Designing an antibody Fv against an AsnC family regulator

The target is an AsnC family transcriptional regulator from Hyphomicrobiales, or possibly one domain of it.

Target sequence: MKCVFVQLRCVPGKTYEVADEIYKREIASELFSTSGDFDLLMKLYVDDGVDIGKYINDNILDIAGISRSLTTLTFKAF

Starting Fv: VH: QVQLLQSGAELVRPGASVTLSCKASGYIFTAYPFHWVKQTPVRGLDWIGAFYHVRDFAASNQKVKGRAILTADKSSSTAYMELRSLTSEDSAVYYCTRGGGMSGYDVWGTGTTVTVSS VL: DVLMTQTPLSLPVSLGGQASISCRSSQSLVDSSGYNYLEWYLQKPGQSPKLLIYKGSNRASGVPDRFSGSGSGTDFTLKISRVETEDLGVYYCFQSDYEPRTFGGGTKLEIK

In silico complex, binder last:
Amino acid sequence: MKCVFVQLRCVPGKTYEVADEIYKREIASELFSTSGDFDLLMKLYVDDGVDIGKYINDNILDIAGISRSLTTLTFKAF
Amino acid sequence: QVQLLQSGAELVRPGASVTLSCKASGYIFTAYPFHWVKQTPVRGLDWIGAFYHVRDFAASNQKVKGRAILTADKSSSTAYMELRSLTSEDSAVYYCTRGGGMSGYDVWGTGTTVTVSS
Amino acid sequence: DVLMTQTPLSLPVSLGGQASISCRSSQSLVDSSGYNYLEWYLQKPGQSPKLLIYKGSNRASGVPDRFSGSGSGTDFTLKISRVETEDLGVYYCFQSDYEPRTFGGGTKLEIK
């Protein structure tokens, strides 16, 4: 499995609703509200051989209330 | 190989408690929540509850509210369900399974038979 | 609780025939994104349940294309073409939209 981080900017007032949908979809291993340019930081795992960009687009980015996203792939844990 | 290995059959008396275990292997244990499902011949499949690593939180069916305690041990990759104050209606096969939401329950344990007998 | 009503309870079919199983939910299972929180499972005798269909219509890995799910919201159908002996068992629909998550009562597929 590959470890991936996704930061989400939400439409004002929609952050909790977006977080609840992420929980219901059972995607996130960890999910936090954050300060700064993004509202949520999510850690998730994607199975090897899966197209990560398509997976995130199809299963996360169609959630109503998301205005921006930034996906960070990881290569090595220290 | 992705597997959920469940503990062995339990024979218990009414009023006692039982703890069932489900050991995960072949995947990252915290990548998915785990769920427990009860099966009887009369009622078929009943969802019991889930443990969500993302919130360190358990939800359970009202039918077992207060009697079912769902926990996880990350160091051993093992899910647990303790069921208290057993009655004959708790006699069933209990399955653990991973994930649900979007992708369905794609991996199931082999089940643990619990028999409650006086 | 969301009531999941399956019909029929027992479904005799001929080998090579076609089967159709209905599942109705007391609440809509589709979200604002069009995602249906509806799954179909098969349990063969003496085995754990196996996922067949998720999101109402998506086949799980390794499931033959003779299984198809359709419907949205409250009404869902599982169709099985060219029924084989390995398809016999009990079929359950399941909703994952509301807590408690609930199964239908099951449909036993058997040979005429």

Antibody residues carry H: for the heavy chain or L: for the light chain, numbered sequentially along each. Unprefixed residues belong to the target.

The site runs from a helix bearing Glu21, Tyr23, Lys24 and Arg25, through loop residues Glu26 and Ala28, into a strand at Ser29 to Leu31. The heavy chain also reaches Met1 and Tyr45, and the light chain meets the loop around Asp62. All structures and binding outcomes here are model predictions, and experiments might show something different. Each variant is built on the baseline, the best design so far.

1. Does the variant with H:Y27T and H:V54R gain or lose affinity? It is predicted to lose affinity. H:Val54 rests against Tyr23, Ala28, Ser29 and Glu30, whereas arginine keeps only Tyr23 and Glu30, and H:Thr30 loses its backbone hydrogen bond to Ser29. Either residue at H:27 only grazes Met1. A long, charged side chain may suit the valine's patch poorly, though the changes are not separated.

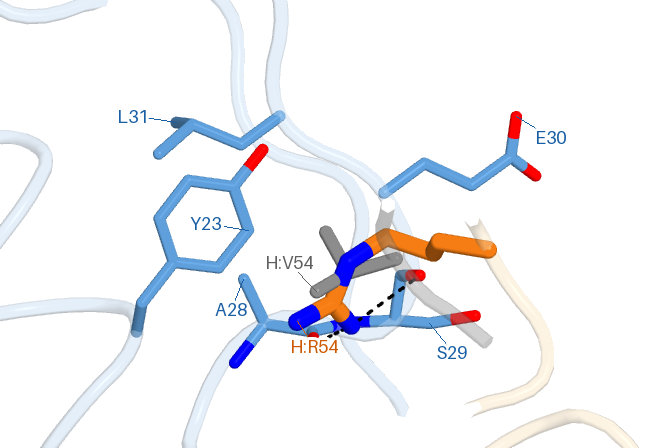
H:V54R beside Tyr23 and Ala28 to Leu31, with the old side chain gray, the new one orange and target residues blue. Here and below, any dashes link polar atoms that lie close in one sampled model; the text goes by what most predictions agree on, which may be fewer bonds.

2. Is the variant with H:A31N and L:S33T a stronger or weaker binder than the baseline? Far weaker, by prediction. In the baseline, H:Ala31 sits against Met1 and Tyr45, and L:Ser33 hydrogen-bonds to the Asp62 backbone. The variant cannot be placed reliably on the target, so its contacts offer no explanation.

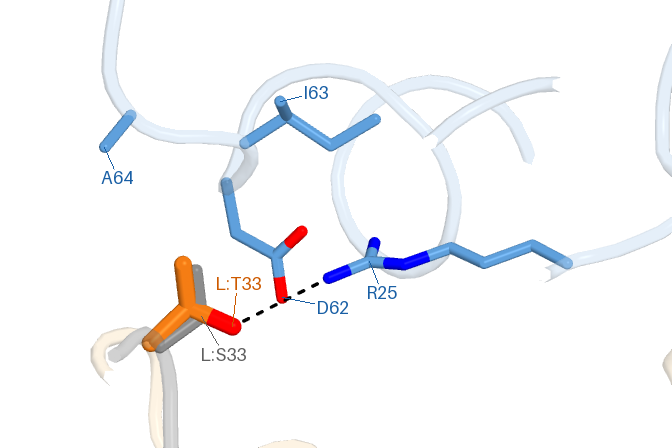
L:S33T with Arg25, Asp62, Ile63 and Ala64.

3. Is the antibody a worse binder after H:F34I and H:M102L? No, it is predicted to bind better. Neither residue at H:34 holds a steady target contact. H:Leu102 keeps the methionine's packing against Arg25 and Asn59, but not Ile27. L:Ser33 switches its hydrogen bond from Asp62 to Arg25, and L:Lys55 loses its bond to Asn59. These shifts do not clearly explain the gain. Both changes enter the baseline.

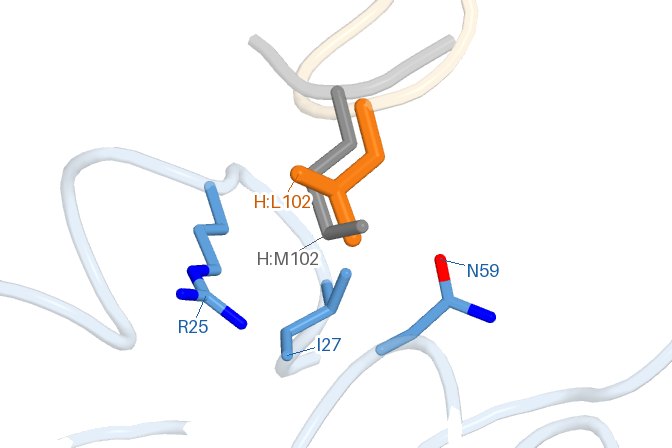
H:M102L with Arg25, Ile27 and Asn59.

4. Does L:R101K raise or lower affinity? It raises predicted affinity and is carried forward. Lysine preserves the arginine's salt bridge with Glu26, while L:Ser33 regains its bond to the Asp62 backbone and L:Asp97 adds a backbone hydrogen bond to Lys24. The smaller charged group may let the light chain settle more favorably.

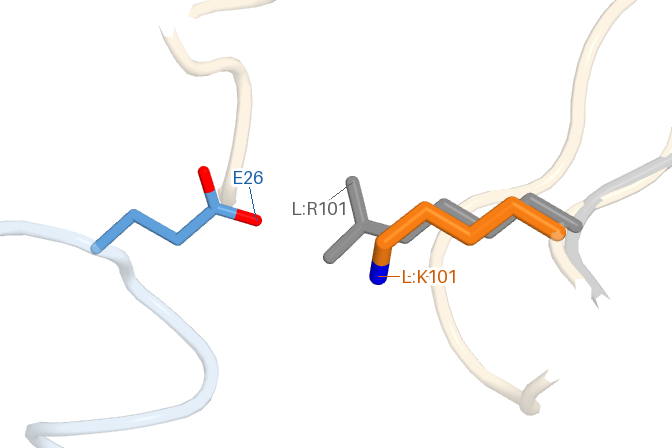
L:R101K with Glu26.

5. Is the H:P33T variant stronger or weaker than the baseline? Neither; its computed binding is about on par. Threonine hydrogen-bonds to Glu26, where proline supplied packing. However, the L:Lys101 salt bridge with Glu26 and the H:Thr30 backbone bond to Ser29 disappear, plausibly canceling any benefit. Proline stays.

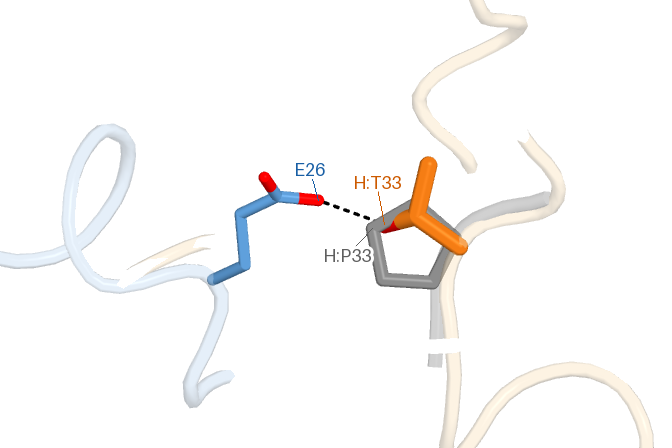
H:P33T with Glu26.

6. Does the antibody bind worse after H:G100V? Yes, the model predicts that it does. H:Gly100 lightly brushes Arg25 and Glu26, while valine finds no lasting contact. So small a difference explains little, but a branched side chain may disturb the shape of this glycine-rich loop.

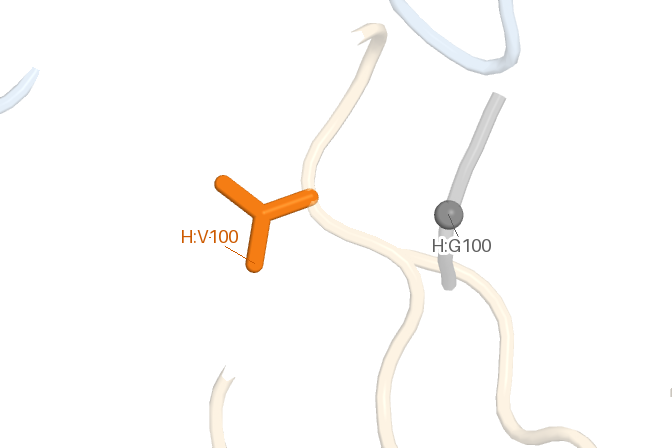
H:G100V, with the old binder laid onto the new pose and no target residue near enough to draw.

7. Does the L:Y35I variant gain or lose affinity? Neither; predicted affinity is essentially unchanged. L:Tyr35 lies against Arg25 and Asp62 and hydrogen-bonds to the latter, whereas isoleucine scarcely reaches them. L:Asp31 also loses its salt bridge with Arg25. H:Leu102 may compensate by gaining a backbone-to-backbone bond with Arg25 and packing against Asn59. The baseline keeps tyrosine.

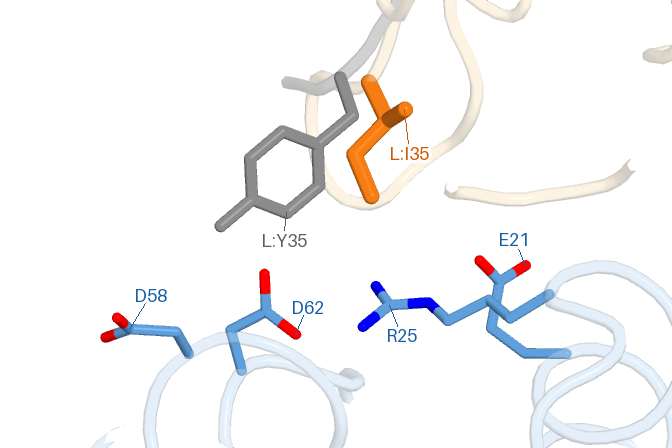
L:Y35I with Glu21, Arg25, Asp58 and Asp62.

8. Do H:G100A and L:D97N make a stronger or weaker binder? Modelled binding is about level, and neither change is kept. Alanine, like glycine, only skims Arg25 and Glu26. L:Asn97 retains the backbone bond to Lys24 and replaces the aspartate's salt bridge and packing with a hydrogen bond, suggesting that a neutral polar partner can serve this lysine.

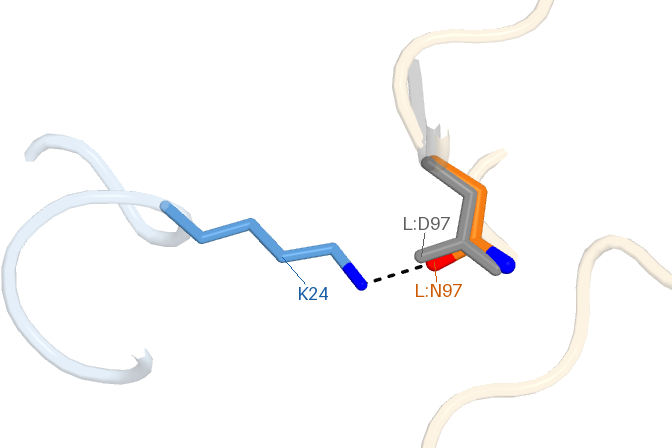
L:D97N with Lys24.

9. Is binding worse after H:G99Y and L:S33F? Yes, it is predicted to be far worse. H:Tyr99 presses against Glu26, which glycine hardly reached. L:Phe33 covers Asp62, Ile63 and Ala64 but gives up the serine's hydrogen bonds to Arg25 and the Asp62 backbone. Crowding near Glu26, the lost bonds or both could outweigh the added packing.

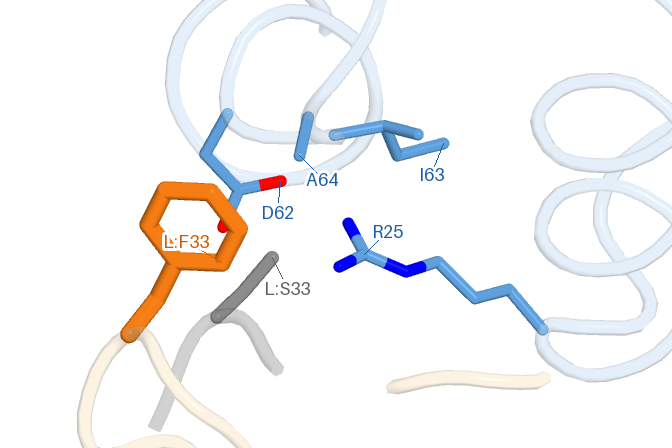
L:S33F with Arg25, Asp62, Ile63 and Ala64.

10. Does affinity rise or fall with H:Y32F and H:V54I? Computed affinity falls. H:Phe32 still meets Met1, but H:Ile54 lacks the Leu31 contact that valine makes in this baseline. The H:Thr30 backbone bond to Ser29 goes too, and H:Leu102 and L:Ser33 leave Arg25 for other partners. The larger isoleucine may shift the fit, although the missing tyrosine hydroxyl could also matter.

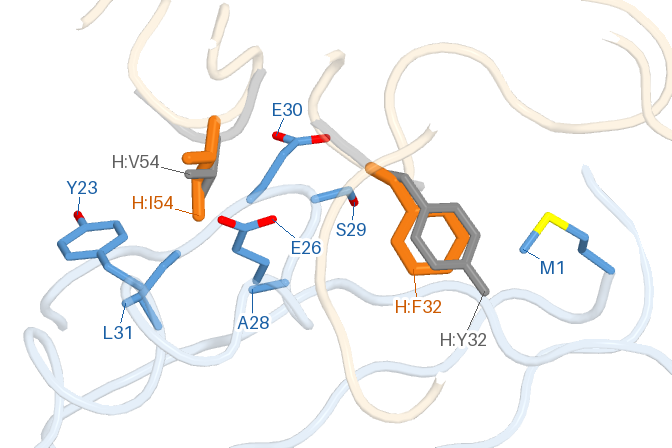
H:V54I and H:Y32F with Met1, Tyr23, Glu26 and Ala28 to Leu31.

11. Is the variant with H:H35Y and L:S33H stronger or weaker than the baseline? Much weaker, in the model. H:Tyr35 still hydrogen-bonds to Glu26, L:His33 keeps the serine's bonds, and both add packing. L:Asp97 loses its backbone bond to Lys24, which hardly explains so large a drop. Extra bulk beside Glu26 is one possible cause.

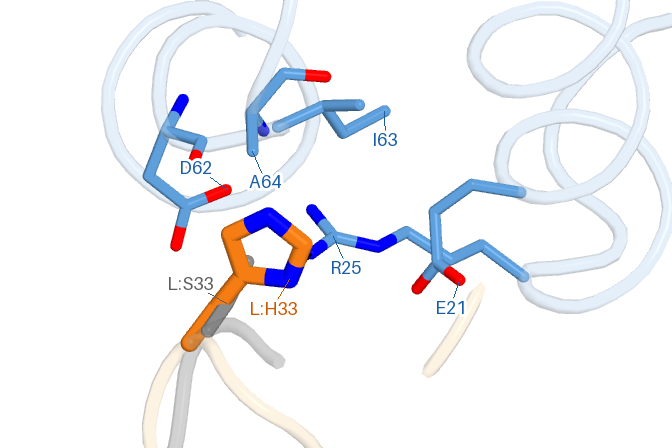
L:S33H with Glu21, Arg25 and Asp62 to Ala64.

12. Do L:S33F and L:Y37H leave the antibody a worse binder? Yes, predicted binding is far worse. L:Phe33 trades the serine's hydrogen bonds for packing against Ile63 and Ala64. L:His37 loses the tyrosine's bond to Glu21 and its contact with Lys24. The salt bridges from L:Asp31 to Arg25 and L:Asp97 to Lys24 also vanish, suggesting a loosened hold on the helix.

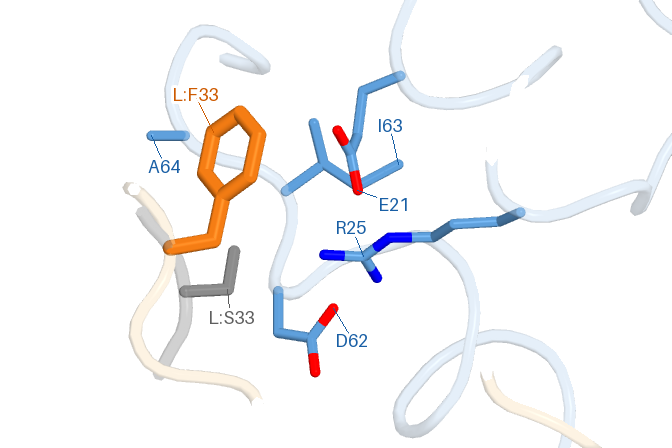
L:S33F with Glu21, Arg25 and Asp62 to Ala64.

13. Does the variant with L:S32R and L:S33Y gain or lose affinity? It is predicted to gain, and both changes join the baseline. L:Arg32, like serine, only grazes Ala64. L:Tyr33 replaces the bonds to Arg25 and Asp62 with packing against Glu21, Ile63 and Ala64 and a hydrogen bond to the Ala64 backbone. H:Thr30 adds a bond to Ser29. Together these may outweigh the lost L:Asp31 salt bridge and L:Tyr35 packing, though neither change can take sole credit.

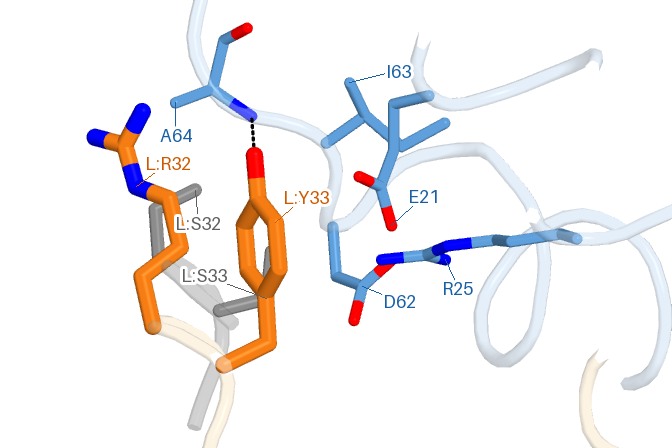
L:S33Y and L:S32R with Glu21, Arg25 and Asp62 to Ala64.

14. Is binding stronger or weaker with L:Y33D and L:Y37F? It is expected to be weaker. L:Asp33 keeps the Ala64 backbone bond and forms a salt bridge with Arg25, but it gives up the ring's packing and puts negative charge near Glu21, which may be a poor trade. L:Phe37 lies against Lys24 as tyrosine did, though it may share in the loss.

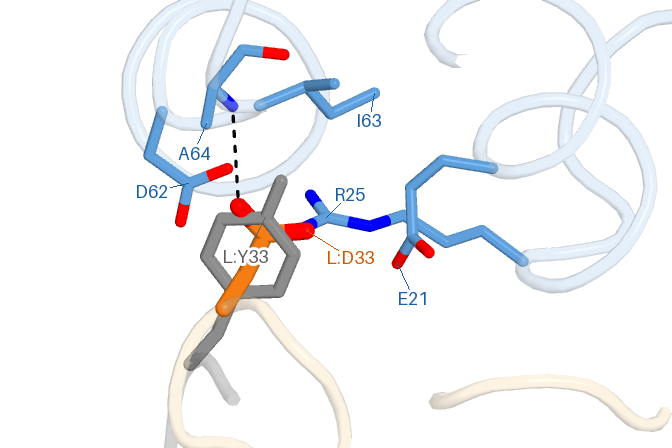
L:Y33D with Glu21, Arg25 and Asp62 to Ala64.

15. Is the antibody a worse binder after H:H35M and H:V54G? Yes, by prediction. Methionine loses the histidine's hydrogen bond to Glu26, while glycine gives up the valine's packing and only brushes Ser29 and Glu30. H:Thr30 also loses a bond to Ser29. New bonds to Glu26 from H:Tyr52 and H:Tyr105 apparently fail to compensate.

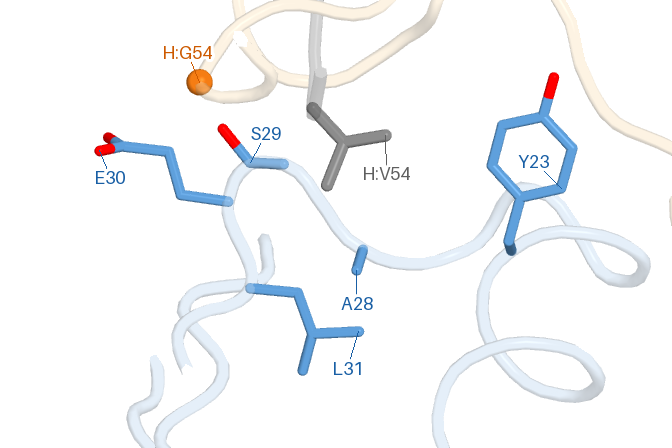
H:V54G with Tyr23 and Ala28 to Leu31.

16. Does the H:V54L variant gain or lose affinity? It loses predicted affinity. Leucine retains Tyr23, Glu30 and Leu31 but no longer meets Ala28 or Ser29. Since this change comes alone and both side chains are hydrophobic, the valine's compact shape appears to matter.

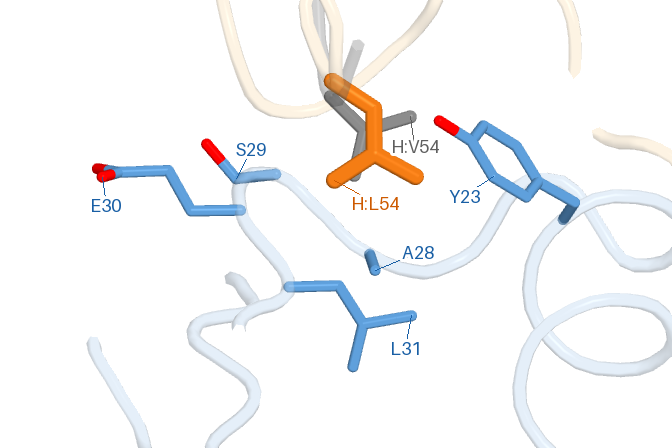
H:V54L with Tyr23 and Ala28 to Leu31.

The best design overall is variant 13, which carries H:F34I, H:M102L, L:S32R, L:S33Y and L:R101K. It is predicted to bind far better than the start, with a confidently modelled interface.

Final Fv: VH: QVQLLQSGAELVRPGASVTLSCKASGYIFTAYPIHWVKQTPVRGLDWIGAFYHVRDFAASNQKVKGRAILTADKSSSTAYMELRSLTSEDSAVYYCTRGGGLSGYDVWGTGTTVTVSS VL: DVLMTQTPLSLPVSLGGQASISCRSSQSLVDRYGYNYLEWYLQKPGQSPKLLIYKGSNRASGVPDRFSGSGSGTDFTLKISRVETEDLGVYYCFQSDYEPKTFGGGTKLEIK

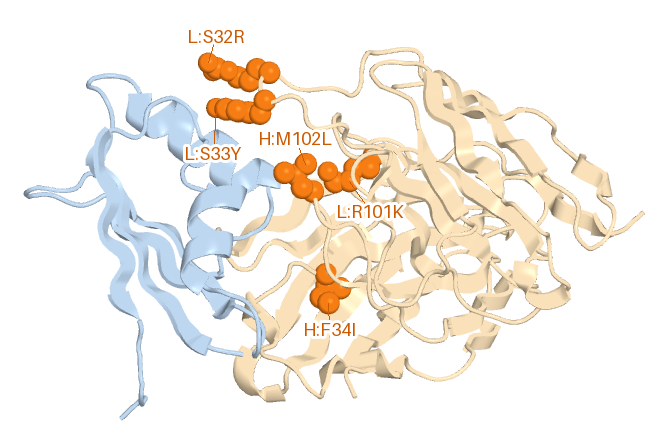
The final complex, with the target pale blue, the binder pale orange and side chains that differ from the start as orange spheres.

Against this target, the predictions favor surrounding Glu26 with a positive charge from L:Lys101, hydrogen bonds from H:His35 and the H:Gly101 backbone, and packing from H:Pro33 and H:Tyr52. They favor compact H:Val54 against Tyr23 and the strand, supported by H:Thr30 bonding to Ser29 and by H:Ile28 and H:Ala31 against Met1 and Tyr45. Along the helix, H:Leu102 rests on Arg25, while Lys24 takes aromatic L:Tyr37 and an acidic or neutral polar partner at L:97. At the Ala64 loop, the favored choice is L:Tyr33, which both packs and hydrogen-bonds, accompanied by L:Arg32.

The predictions argue most directly against leucine at H:54 and valine at H:100. Paired changes also caution, less certainly, against other replacements of H:Val54, bulky rings at H:35 or H:99, histidine at L:37 and an acidic side chain at L:33 beside Glu21.